Our target is a bacterial gamma-butyrobetaine hydroxylase-like N-terminal domain-containing protein.

Here is the target sequence: MKITTISIFMSDLAIAWDDQTSGVIELKKLRKLCPCAFCSGEKDVFGNVYKGKRTLSENSYRLLRFEKVGLYGIRLFWADGHHDGIYTYEMLKSLTENEN

And here is the starting nanobody, numbered sequentially rather than by an antibody scheme: QVQLQESGGGLVQAGGSLRLSCTTSGRIDEFFLMSWFRQAPGEEREFVGAILLVGSKADYADSVKGRFTISRDNAKNTFYLQMNSLKTEDTAVYYCAAIPLETDSWPNEPDYWGQGTQVTVSS

Folding the sequences together gives this model.
Amino acid sequence: MKITTISIFMSDLAIAWDDQTSGVIELKKLRKLCPCAFCSGEKDVFGNVYKGKRTLSENSYRLLRFEKVGLYGIRLFWADGHHDGIYTYEMLKSLTENEN
Amino acid sequence: QVQLQESGGGLVQAGGSLRLSCTTSGRIDEFFLMSWFRQAPGEEREFVGAILLVGSKADYADSVKGRFTISRDNAKNTFYLQMNSLKTEDTAVYYCAAIPLETDSWPNEPDYWGQGTQVTVSS
């Protein structure tokens, strides 16, 4: 599965895939679901999950750019400086809303 | 190869309106995103607005929000830029540009460009 085109558009990331499907993902949703350890949380000693993230601002939801990572995903670069998350193509596909 | 051709430019007084057209040689449903840009003499080309064909959302530069509207007519293979409440600073050559669905457009630069149409707004 490959991305054939991708664009940051308003508050969305828009993606077209090689299976001729396309859709959008809200940037806020992408930030809230950031898969990095810091955002997703790691705390297993007491069964509690404490998320080690900075205070979010408007810039936390503003996407500046993205880069390919291997053949399997992209890294997102946010305006607050956060760039730790690598989003797999499978994750992006599952989050993409189909047209209609 | 897809060709884009702008039309509808001209001279208009400030406060007036103009509607630009961008006619494509290809089908509109083969595009991912259509954009309008403008370039004033001695300036860099600047983004005006775009329409994302997935979901039909449109976005605009802050300088034109509320005054300019992008639309399309799929039957005529044409995109439009409706420009209202025109200002002298809107004077520029206006270009339409397109990104097709089936391309590796990772830098998100348009693959296809029109030749431009002059818009002149007099005070």
């Amino acid at each position: 599965m490959k991305i054939t085109t991708i664009s940051i558009f308003m508050s969305d990331l828009a993606i077209a895939w090689d299976d001729q499907t396309s859709g959008v993902i809200e940037l806020k949703k992408l930030r809230k679901l950031c898969p990095c350890a810091f955002c997703s949380g790691e705390k297993d000693v007491f069964g509690n999950v404490y998320k080690g993230k900075r205070t979010l601002s408007e810039n936390s939801y503003r996407l500046l750019r993205f880069e390919k990572v291997g053949l399997y995903g992209i890294r997102l670069f946010w305006a607050d400086g956060h760039h730790d998350g690598i989003y797999t193509y499978e994750m992006l596909k599952s989050l993409t809303e189909n047209e209609n | 190869q897809v060709q884009l051709q702008e039309s509808g430019g001209g001279l208009v007084q400030a406060g007036g309106s103009l509607r630009l057209s961008c006619t494509t040689s290809g089908r509109i449903d083969e595009f991912f995103l259509m954009s309008w840009f403008r370039q004033a003499p001695g300036e860099e080309r600047e983004f005006v607005g775009a329409i994302l064909l997935v979901g039909s959302k449109a976005d605009y530069a802050d300088s034109v929000k509320g005054r300019f509207t992008i639309s399309r007519d799929n039957a005529k293979n044409t995109f439009y830029l409706q420009m209202n409440s025109l200002k002298t600073e809107d004077t520029a050559v206006y270009y339409c540009a397109a990104i097709p669905l089936e391309t590796d457009s990772w830098p998100n630069e348009p693959d296809y460009w029109g030749q431009g149409t002059q818009v002149t707004v007099s005070s």

Every structure and binding outcome we discuss is computed rather than measured.

We begin with D104S, in the binder's CDR3 loop. When it is introduced into the starting design, predicted binding improves. Neither aspartate nor serine makes a lasting contact with the target, so the contacts don't explain the gain. The removal of a negative charge may act indirectly, perhaps through the loop's shape. This variant becomes our working design, the best so far and the one we build on.

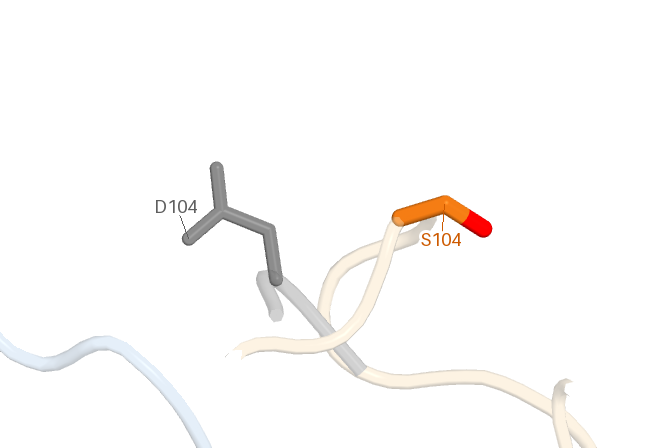
D104S, with the old binder laid onto the new pose, has the old side chain in gray and the new in orange; target residues, blue in close-ups, are too distant to appear. Throughout, dashed lines are the polar contacts of just the one model drawn; only those that persist from model to model count as bonds in the text.

For the L52N variant, in CDR2, the predicted strength of binding shrinks sharply. The binder's Leu52 rests against target Phe9 and Ala14, and with asparagine there, the nanobody can't be placed reliably. The two side chains are similar in size, so the likely trouble is a polar amide facing a nonpolar patch. We keep leucine.

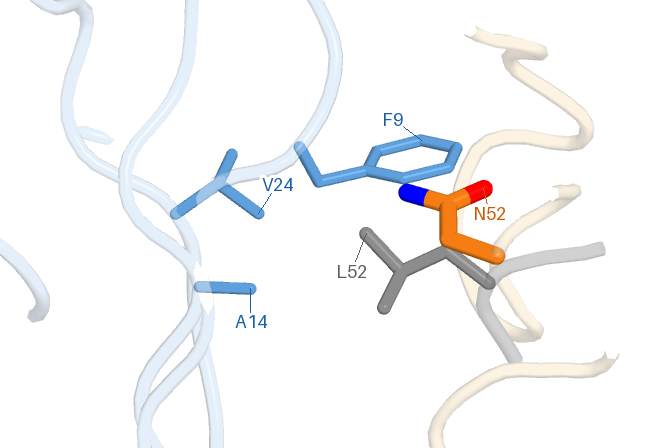
L52N is shown with target Phe9, Ala14 and Val24.

Engineered into the working design, V54L/P100G/W106L loosens predicted binding greatly. Beforehand, binder Val54 meets target Ser22 and Gly23, the backbone of binder Pro100 hydrogen-bonds to target Thr5, and binder Trp106 lies across target Ile3, Ile6, Lys68 and Ile74. Afterward, no dependable complex emerges. Leucine covers less surface than tryptophan, and glycine frees a backbone that proline restrains, but we can't divide the blame among the three mutations.

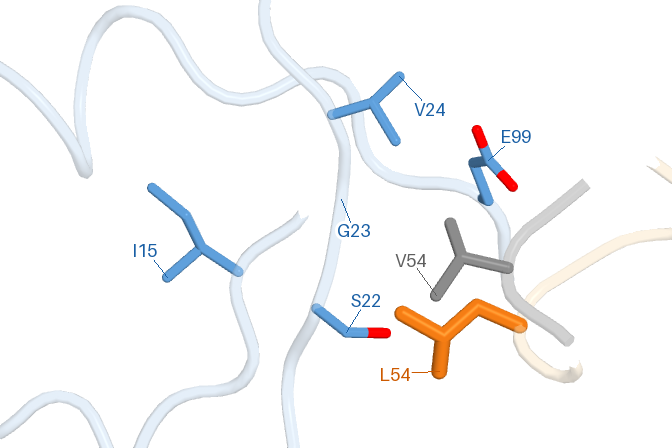
V54L is shown with target Ser22, Gly23, Val24 and Glu99.

When L52F/V54W/K57N goes into the working design, predicted binding declines steeply. Binder Leu52, against target Phe9 and Ala14, and binder Val54, against target Ser22 and Gly23, both become bulky aromatics. Binder Lys57, which leans on target Phe9 and forms a salt bridge with target Asp12, becomes short and neutral. Crowding and the lost charge are both plausible causes, though the variant's placement is too uncertain to tell.

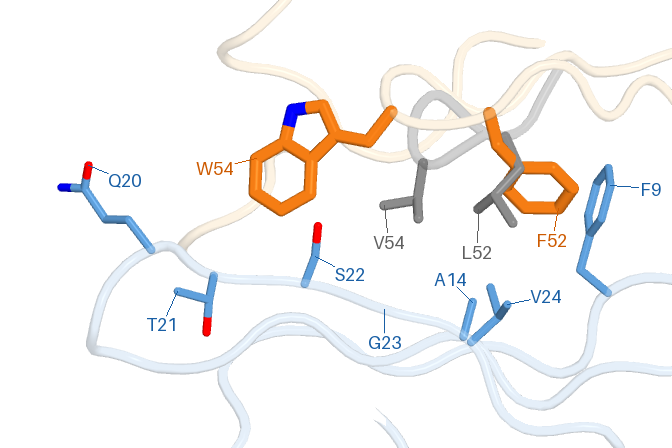
V54W and L52F, laid onto the earlier design's pose, appear near target Phe9, Ala14, Ser22 and Gly23.

For L33I/A50I/L101G, the modelled strength of binding falls. Binder positions 33 and 50 still reach target Phe9 as isoleucines, but the nanobody sits differently, and the backbone hydrogen bonds from its residue 101 to target Thr4 and Thr5 are gone. Glycine has the atoms to make those bonds, so its flexibility may be the problem, although the extra bulk at position 50 could also shift the binder. The working design is unchanged.

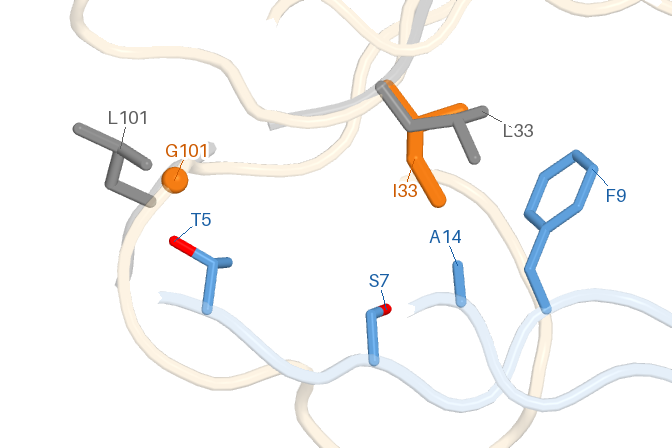
L101G and L33I appear with target Thr5, Ser7, Phe9 and Ala14, with the old binder laid onto the new pose.

Built into CDR1, the F32I mutation weakens predicted binding severely. The binder's Phe32 spans two target strands, touching Thr5, Ile6 and Ser7 on one and Ala14, Ile15 and Ala16 on the other. Isoleucine reaches only Thr5, Ala14 and Ile15. This suggests that a broad, flat ring covers the sheet in a way a branched side chain cannot, and phenylalanine stays.

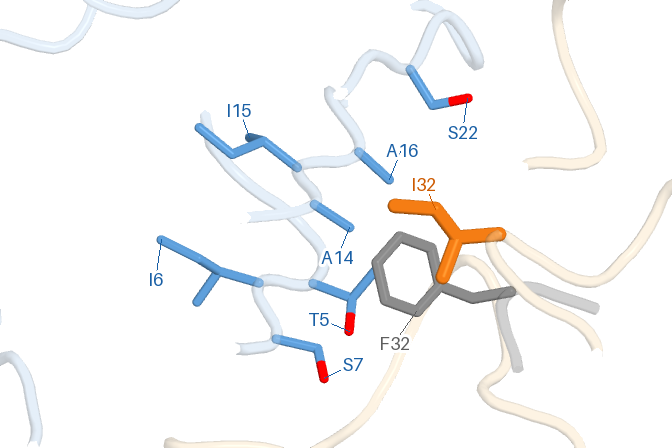
F32I is shown with target Thr5 to Ser7 and Ala14 to Ala16.

When L33I/A58T/E102R is introduced, predicted binding improves. The mutated binder residues keep their partners: position 33 sits against target Phe9, position 58 grazes target Phe9 and Met10, and position 102 rests on target Thr4. Elsewhere, binder Phe32 loses touch with target Ser7, so the contacts offer no clear explanation. Reversing the charge at 102 might suit the nearby target Asp18, but no trial isolates that mutation. All three join the working design.

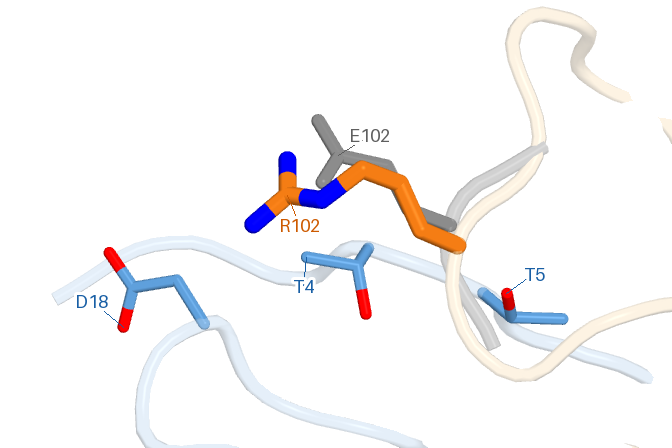
E102R is shown with target Thr4, Thr5 and Asp18.

For the V54I variant, the predicted strength of binding persists at about the same level. Binder Val54 now only brushes target Ser22, Gly23 and Val24, while the slightly longer isoleucine settles against Ser22 and Gly23. That closer fit brings no evident benefit, so we retain valine.

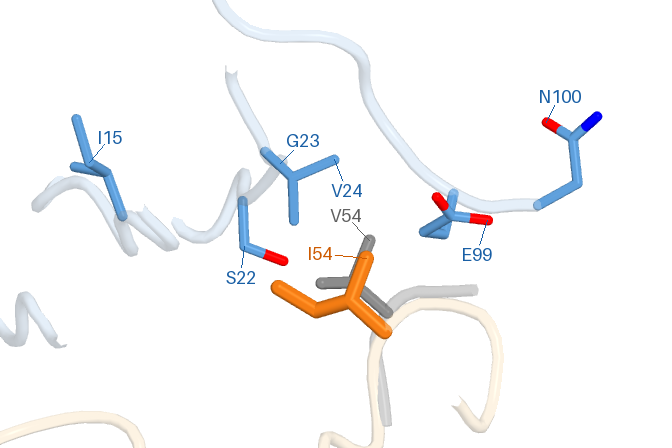
V54I is shown with target Ser22, Gly23, Val24 and Glu99.

Engineered into the working design, V54I/L101R/T103L loosens computed binding. Binder Leu103 spreads over target Ile3 through Ile6 and keeps its backbone pairing with Thr4. However, binder positions 100, 101 and 103 lose their backbone hydrogen bonds to target Thr5, and Arg101 also loses the bond to Thr4, merely skimming Thr5 and Ala16. Binder Arg102 leaves target Thr4, binder Phe32 trades target Ala16 for Ser7, and binder Trp106 picks up target Arg65. Since V54I alone is neutral, suspicion falls on the CDR3 pair, where added packing seems not to repay the lost hydrogen bonds.

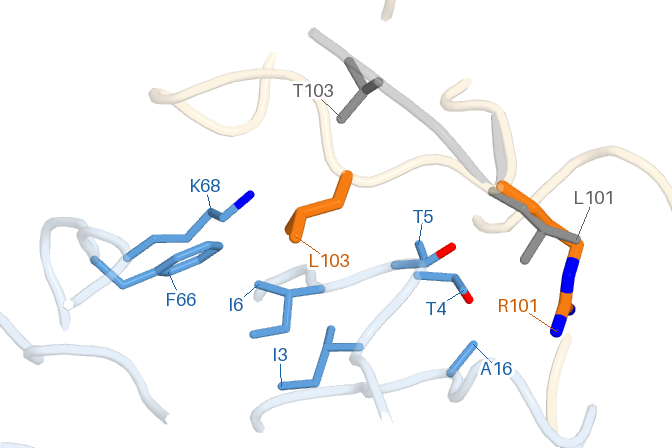
T103L and L101R appear with target Ile3 to Ile6 and Ala16, with the old binder laid onto the new pose.

When S104I is introduced, predicted binding declines. Neither binder residue holds a contact with the target, so again the contacts are silent. Serine has now outperformed both aspartate and isoleucine, which suggests that this loop position prefers something small, polar and uncharged. Serine stays.

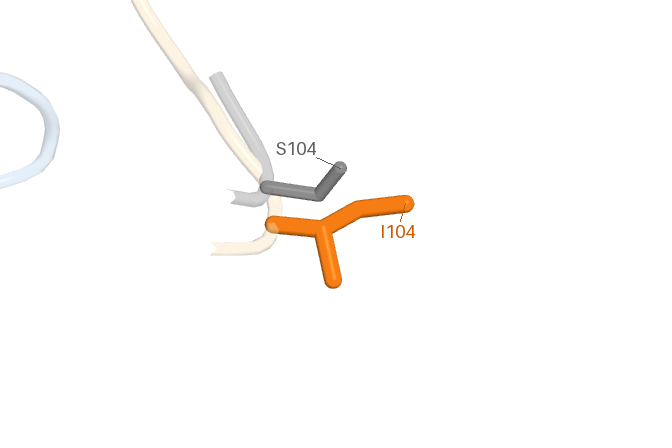
S104I is shown with no target residue near enough to draw.

For A50I/I51W, the expected strength of binding shrinks drastically. In the working design, binder Ala50 sits against target Phe9, and binder Ile51 only just reaches that ring. With both enlarged, the model finds no convincing arrangement. The added bulk could crowd target Phe9 or distort the base of the binder's CDR2, and either mutation could be responsible.

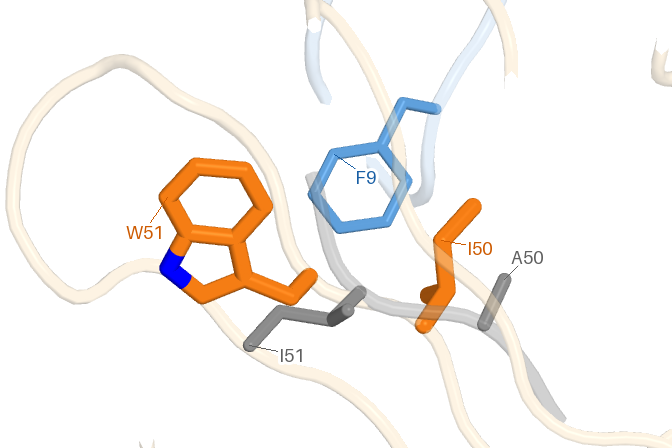
A50I and I51W are shown with target Phe9.

Placed in the working design, T58Q/D59L/L101G weakens predicted binding. The nanobody shifts position. Its residue 58 gives up a faint contact with target Phe9 and Met10, and its residue 59, which lay against that pair as aspartate, moves to target Val24 as leucine. Binder Gly101 keeps a backbone hydrogen bond to target Thr5 but loses the one to Thr4. Both variants containing L101G change pose and fare worse, though each carries other mutations too.

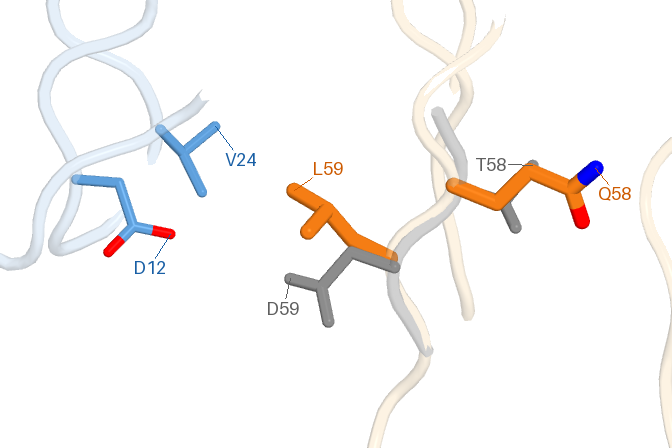
D59L and T58Q appear with target Asp12 and Val24, with the old binder laid onto the new pose.

When I51P/I99Y is introduced, modelled binding drops a long way. Binder Ile51 has only a glancing contact with target Phe9, as does binder Ile99 with target Thr5, yet the variant has no trustworthy placement. These isoleucines may matter mainly as supports for their loops. Proline removes a backbone hydrogen-bond donor and tyrosine needs more room, so either could upset that support.

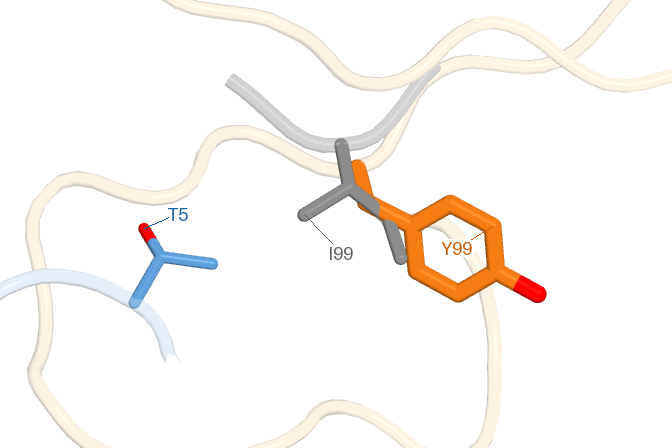
I99Y, laid onto the earlier design's pose, appears with target Thr5.

For K57H/I99L/N108R, the predicted strength of binding falls steeply. Binder Lys57 lies along target Phe9 and Met10 and pairs its charge with Asp12. Binder Ile99 lightly touches target Thr5, and binder Asn108 skims target Thr5 through Ser7. The variant gives us no reliable complex to inspect. Histidine, shorter and mostly neutral, would probably sacrifice the salt bridge, but the other mutations may hurt as well.

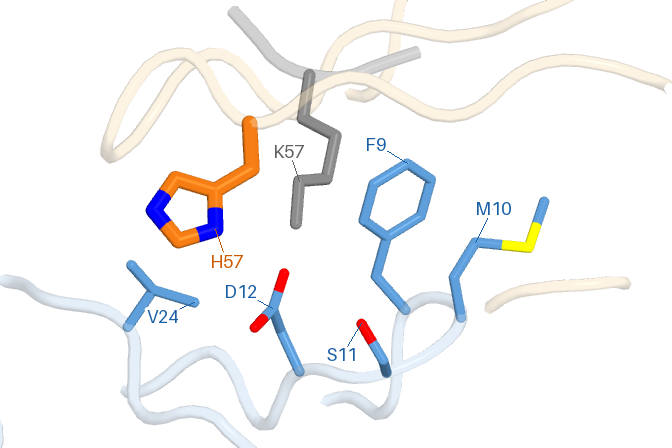
K57H is shown with target Phe9, Met10, Ser11 and Asp12.

Engineered into the working design, L101K/P107G tightens predicted binding. Binder Lys101 preserves the backbone hydrogen bonds to target Thr4 and Thr5 and adds contact with Ala16, plausibly through its long hydrocarbon stem. Binder Gly107 just reaches target Ile6, where proline had no stable contact. Next door, binder Trp106 gains a hydrogen bond to the backbone of target Ile3, and farther off, binder Val54 meets target Glu99. Removing the proline may let the tryptophan settle, but the credit belongs to the pair, and we carry both forward.

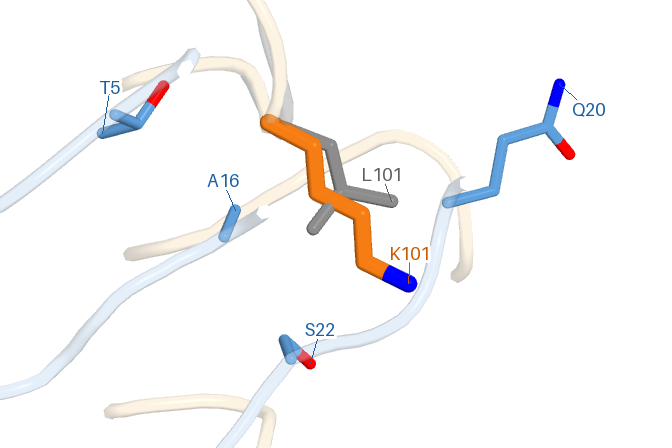
L101K is shown with target Thr5, Ala16, Gln20 and Ser22.

When G55A is introduced, predicted binding holds roughly steady. Binder position 55 exchanges a faint contact with target Glu99 for one with Val24, and binder Val54 gains target Ser22. The methyl group seems tolerated without adding anything useful, so glycine remains.

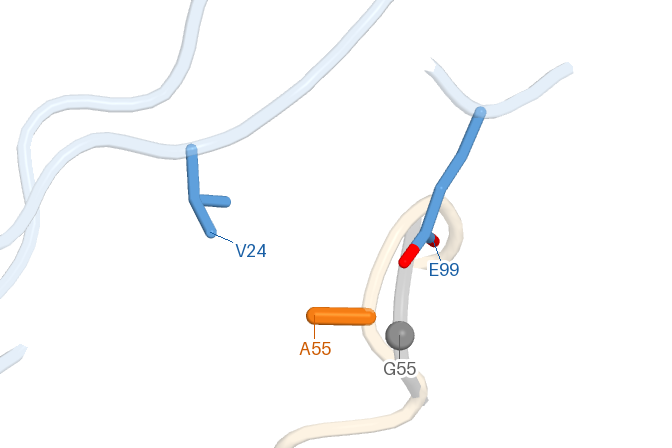
G55A is shown with target Val24 and Glu99.

For V54L/G107M/N108A, the computed strength of binding shrinks. Binder Leu54 keeps target Gly23 but loses Glu99, and binder Met107, despite its size, still only grazes target Ile6. Binder Asn108 had been hydrogen-bonding to target Ser7; alanine simply rests against that serine and makes a backbone pairing with target Ile6. The lost bond to Ser7 or reduced freedom at 107 could be the cost, but this trial can't separate the three mutations.

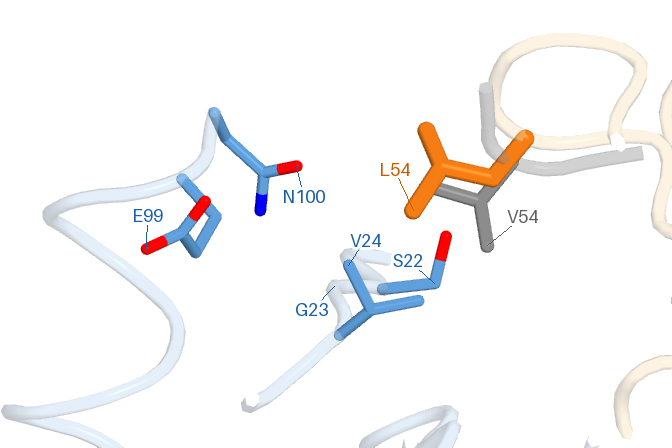
V54L is shown with target Ser22, Gly23, Val24 and Glu99.

Built into the working design, T103L/S104I loosens predicted binding. Binder position 103 loses its backbone pairing with target Thr4, though it stays against Thr5 and gains a backbone hydrogen bond there. Binder Arg102 also lets go of target Thr4, and binder Trp106 loses its hydrogen bond to target Ile3. Position 104 remains out of contact. Because S104I was harmful alone, we can't assign this loss to the leucine.

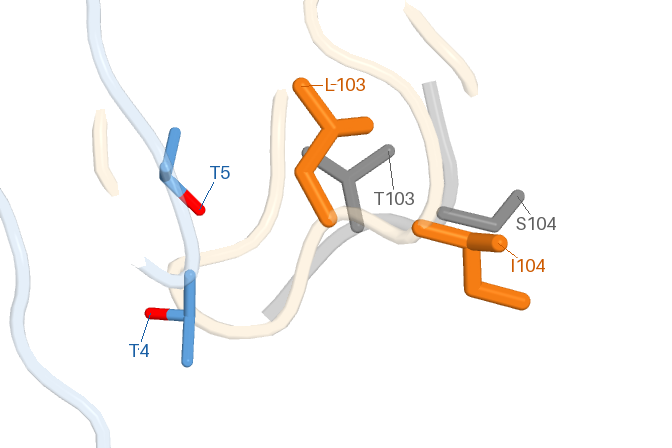
T103L and S104I are shown with target Thr4 and Thr5.

When V54I is introduced into the current working design, predicted binding is about unchanged. Binder Val54 touches target Gly23 and Glu99, whereas isoleucine touches Ser22 and Gly23. It looks like an even exchange, and we keep valine.

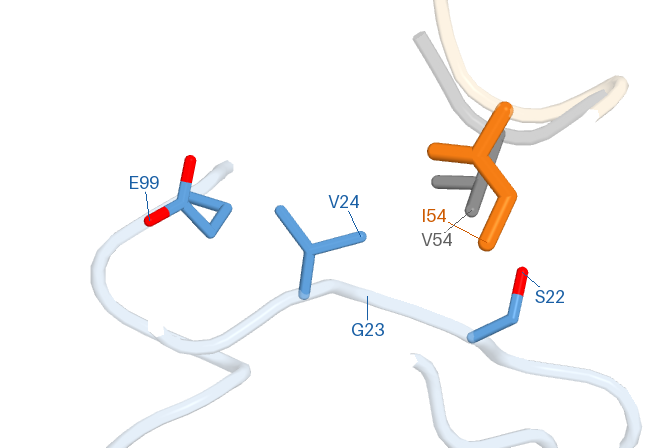
V54I appears beside target Ser22, Gly23, Val24 and Glu99.

The best design overall, then, carries L33I/A58T/L101K/E102R/D104S/P107G. It is predicted to bind far better than the starting nanobody, with moderate confidence in the modelled interface.

Here is its sequence: QVQLQESGGGLVQAGGSLRLSCTTSGRIDEFFIMSWFRQAPGEEREFVGAILLVGSKTDYADSVKGRFTISRDNAKNTFYLQMNSLKTEDTAVYYCAAIPKRTSSWGNEPDYWGQGTQVTVSS

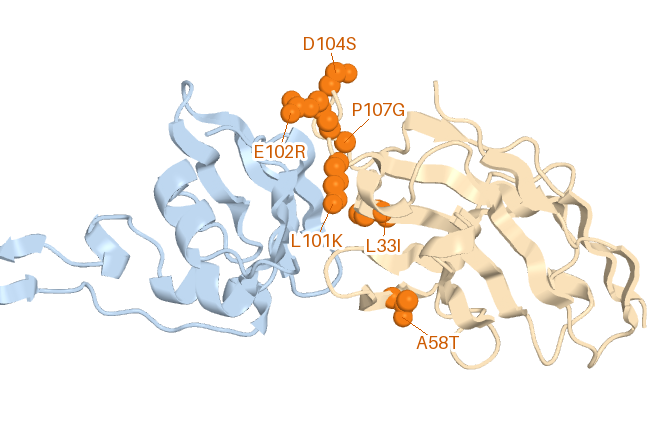
The whole final complex has the target in pale blue, the binder in pale orange and the side chains that differ from the start as orange spheres.

So what does this target want from a binder? The predictions favor a flat aromatic ring at binder position 32, spanning target Thr5 and Ala14 through Ala16. Around target Phe9, they favor modestly sized nonpolar binder residues: isoleucine or leucine at 33, alanine at 50 and especially leucine at 52. Binder Lys57 and Asp59 border target Phe9 and Met10, with the lysine's long, positive side chain reaching target Asp12.

In CDR3, the predictions favor a backbone from 100 to 103 that hydrogen-bonds to target Thr4 and Thr5, and a small, neutral serine at 104. The best model also lays the large ring of binder Trp106 over target Ile3, Ile6, Phe66, Lys68 and Ile74, with polar binder Asn108 bonded to target Ser7. The binder's Lys101, Arg102 and Gly107 suit this arrangement, although each is tested only in combination.

The predictions argue against asparagine at binder position 52 and isoleucine at 32 or 104. Less certainly, because the mutations come in groups, they argue against extra bulk at 50 through 52, glycine at 101, and replacing Lys57 or Trp106. Small enlargements at 54 and 55 bring no predicted gain. Above all, the favored designs keep the target's Phe9 covered and the CDR3 backbone bonded to the target's strand.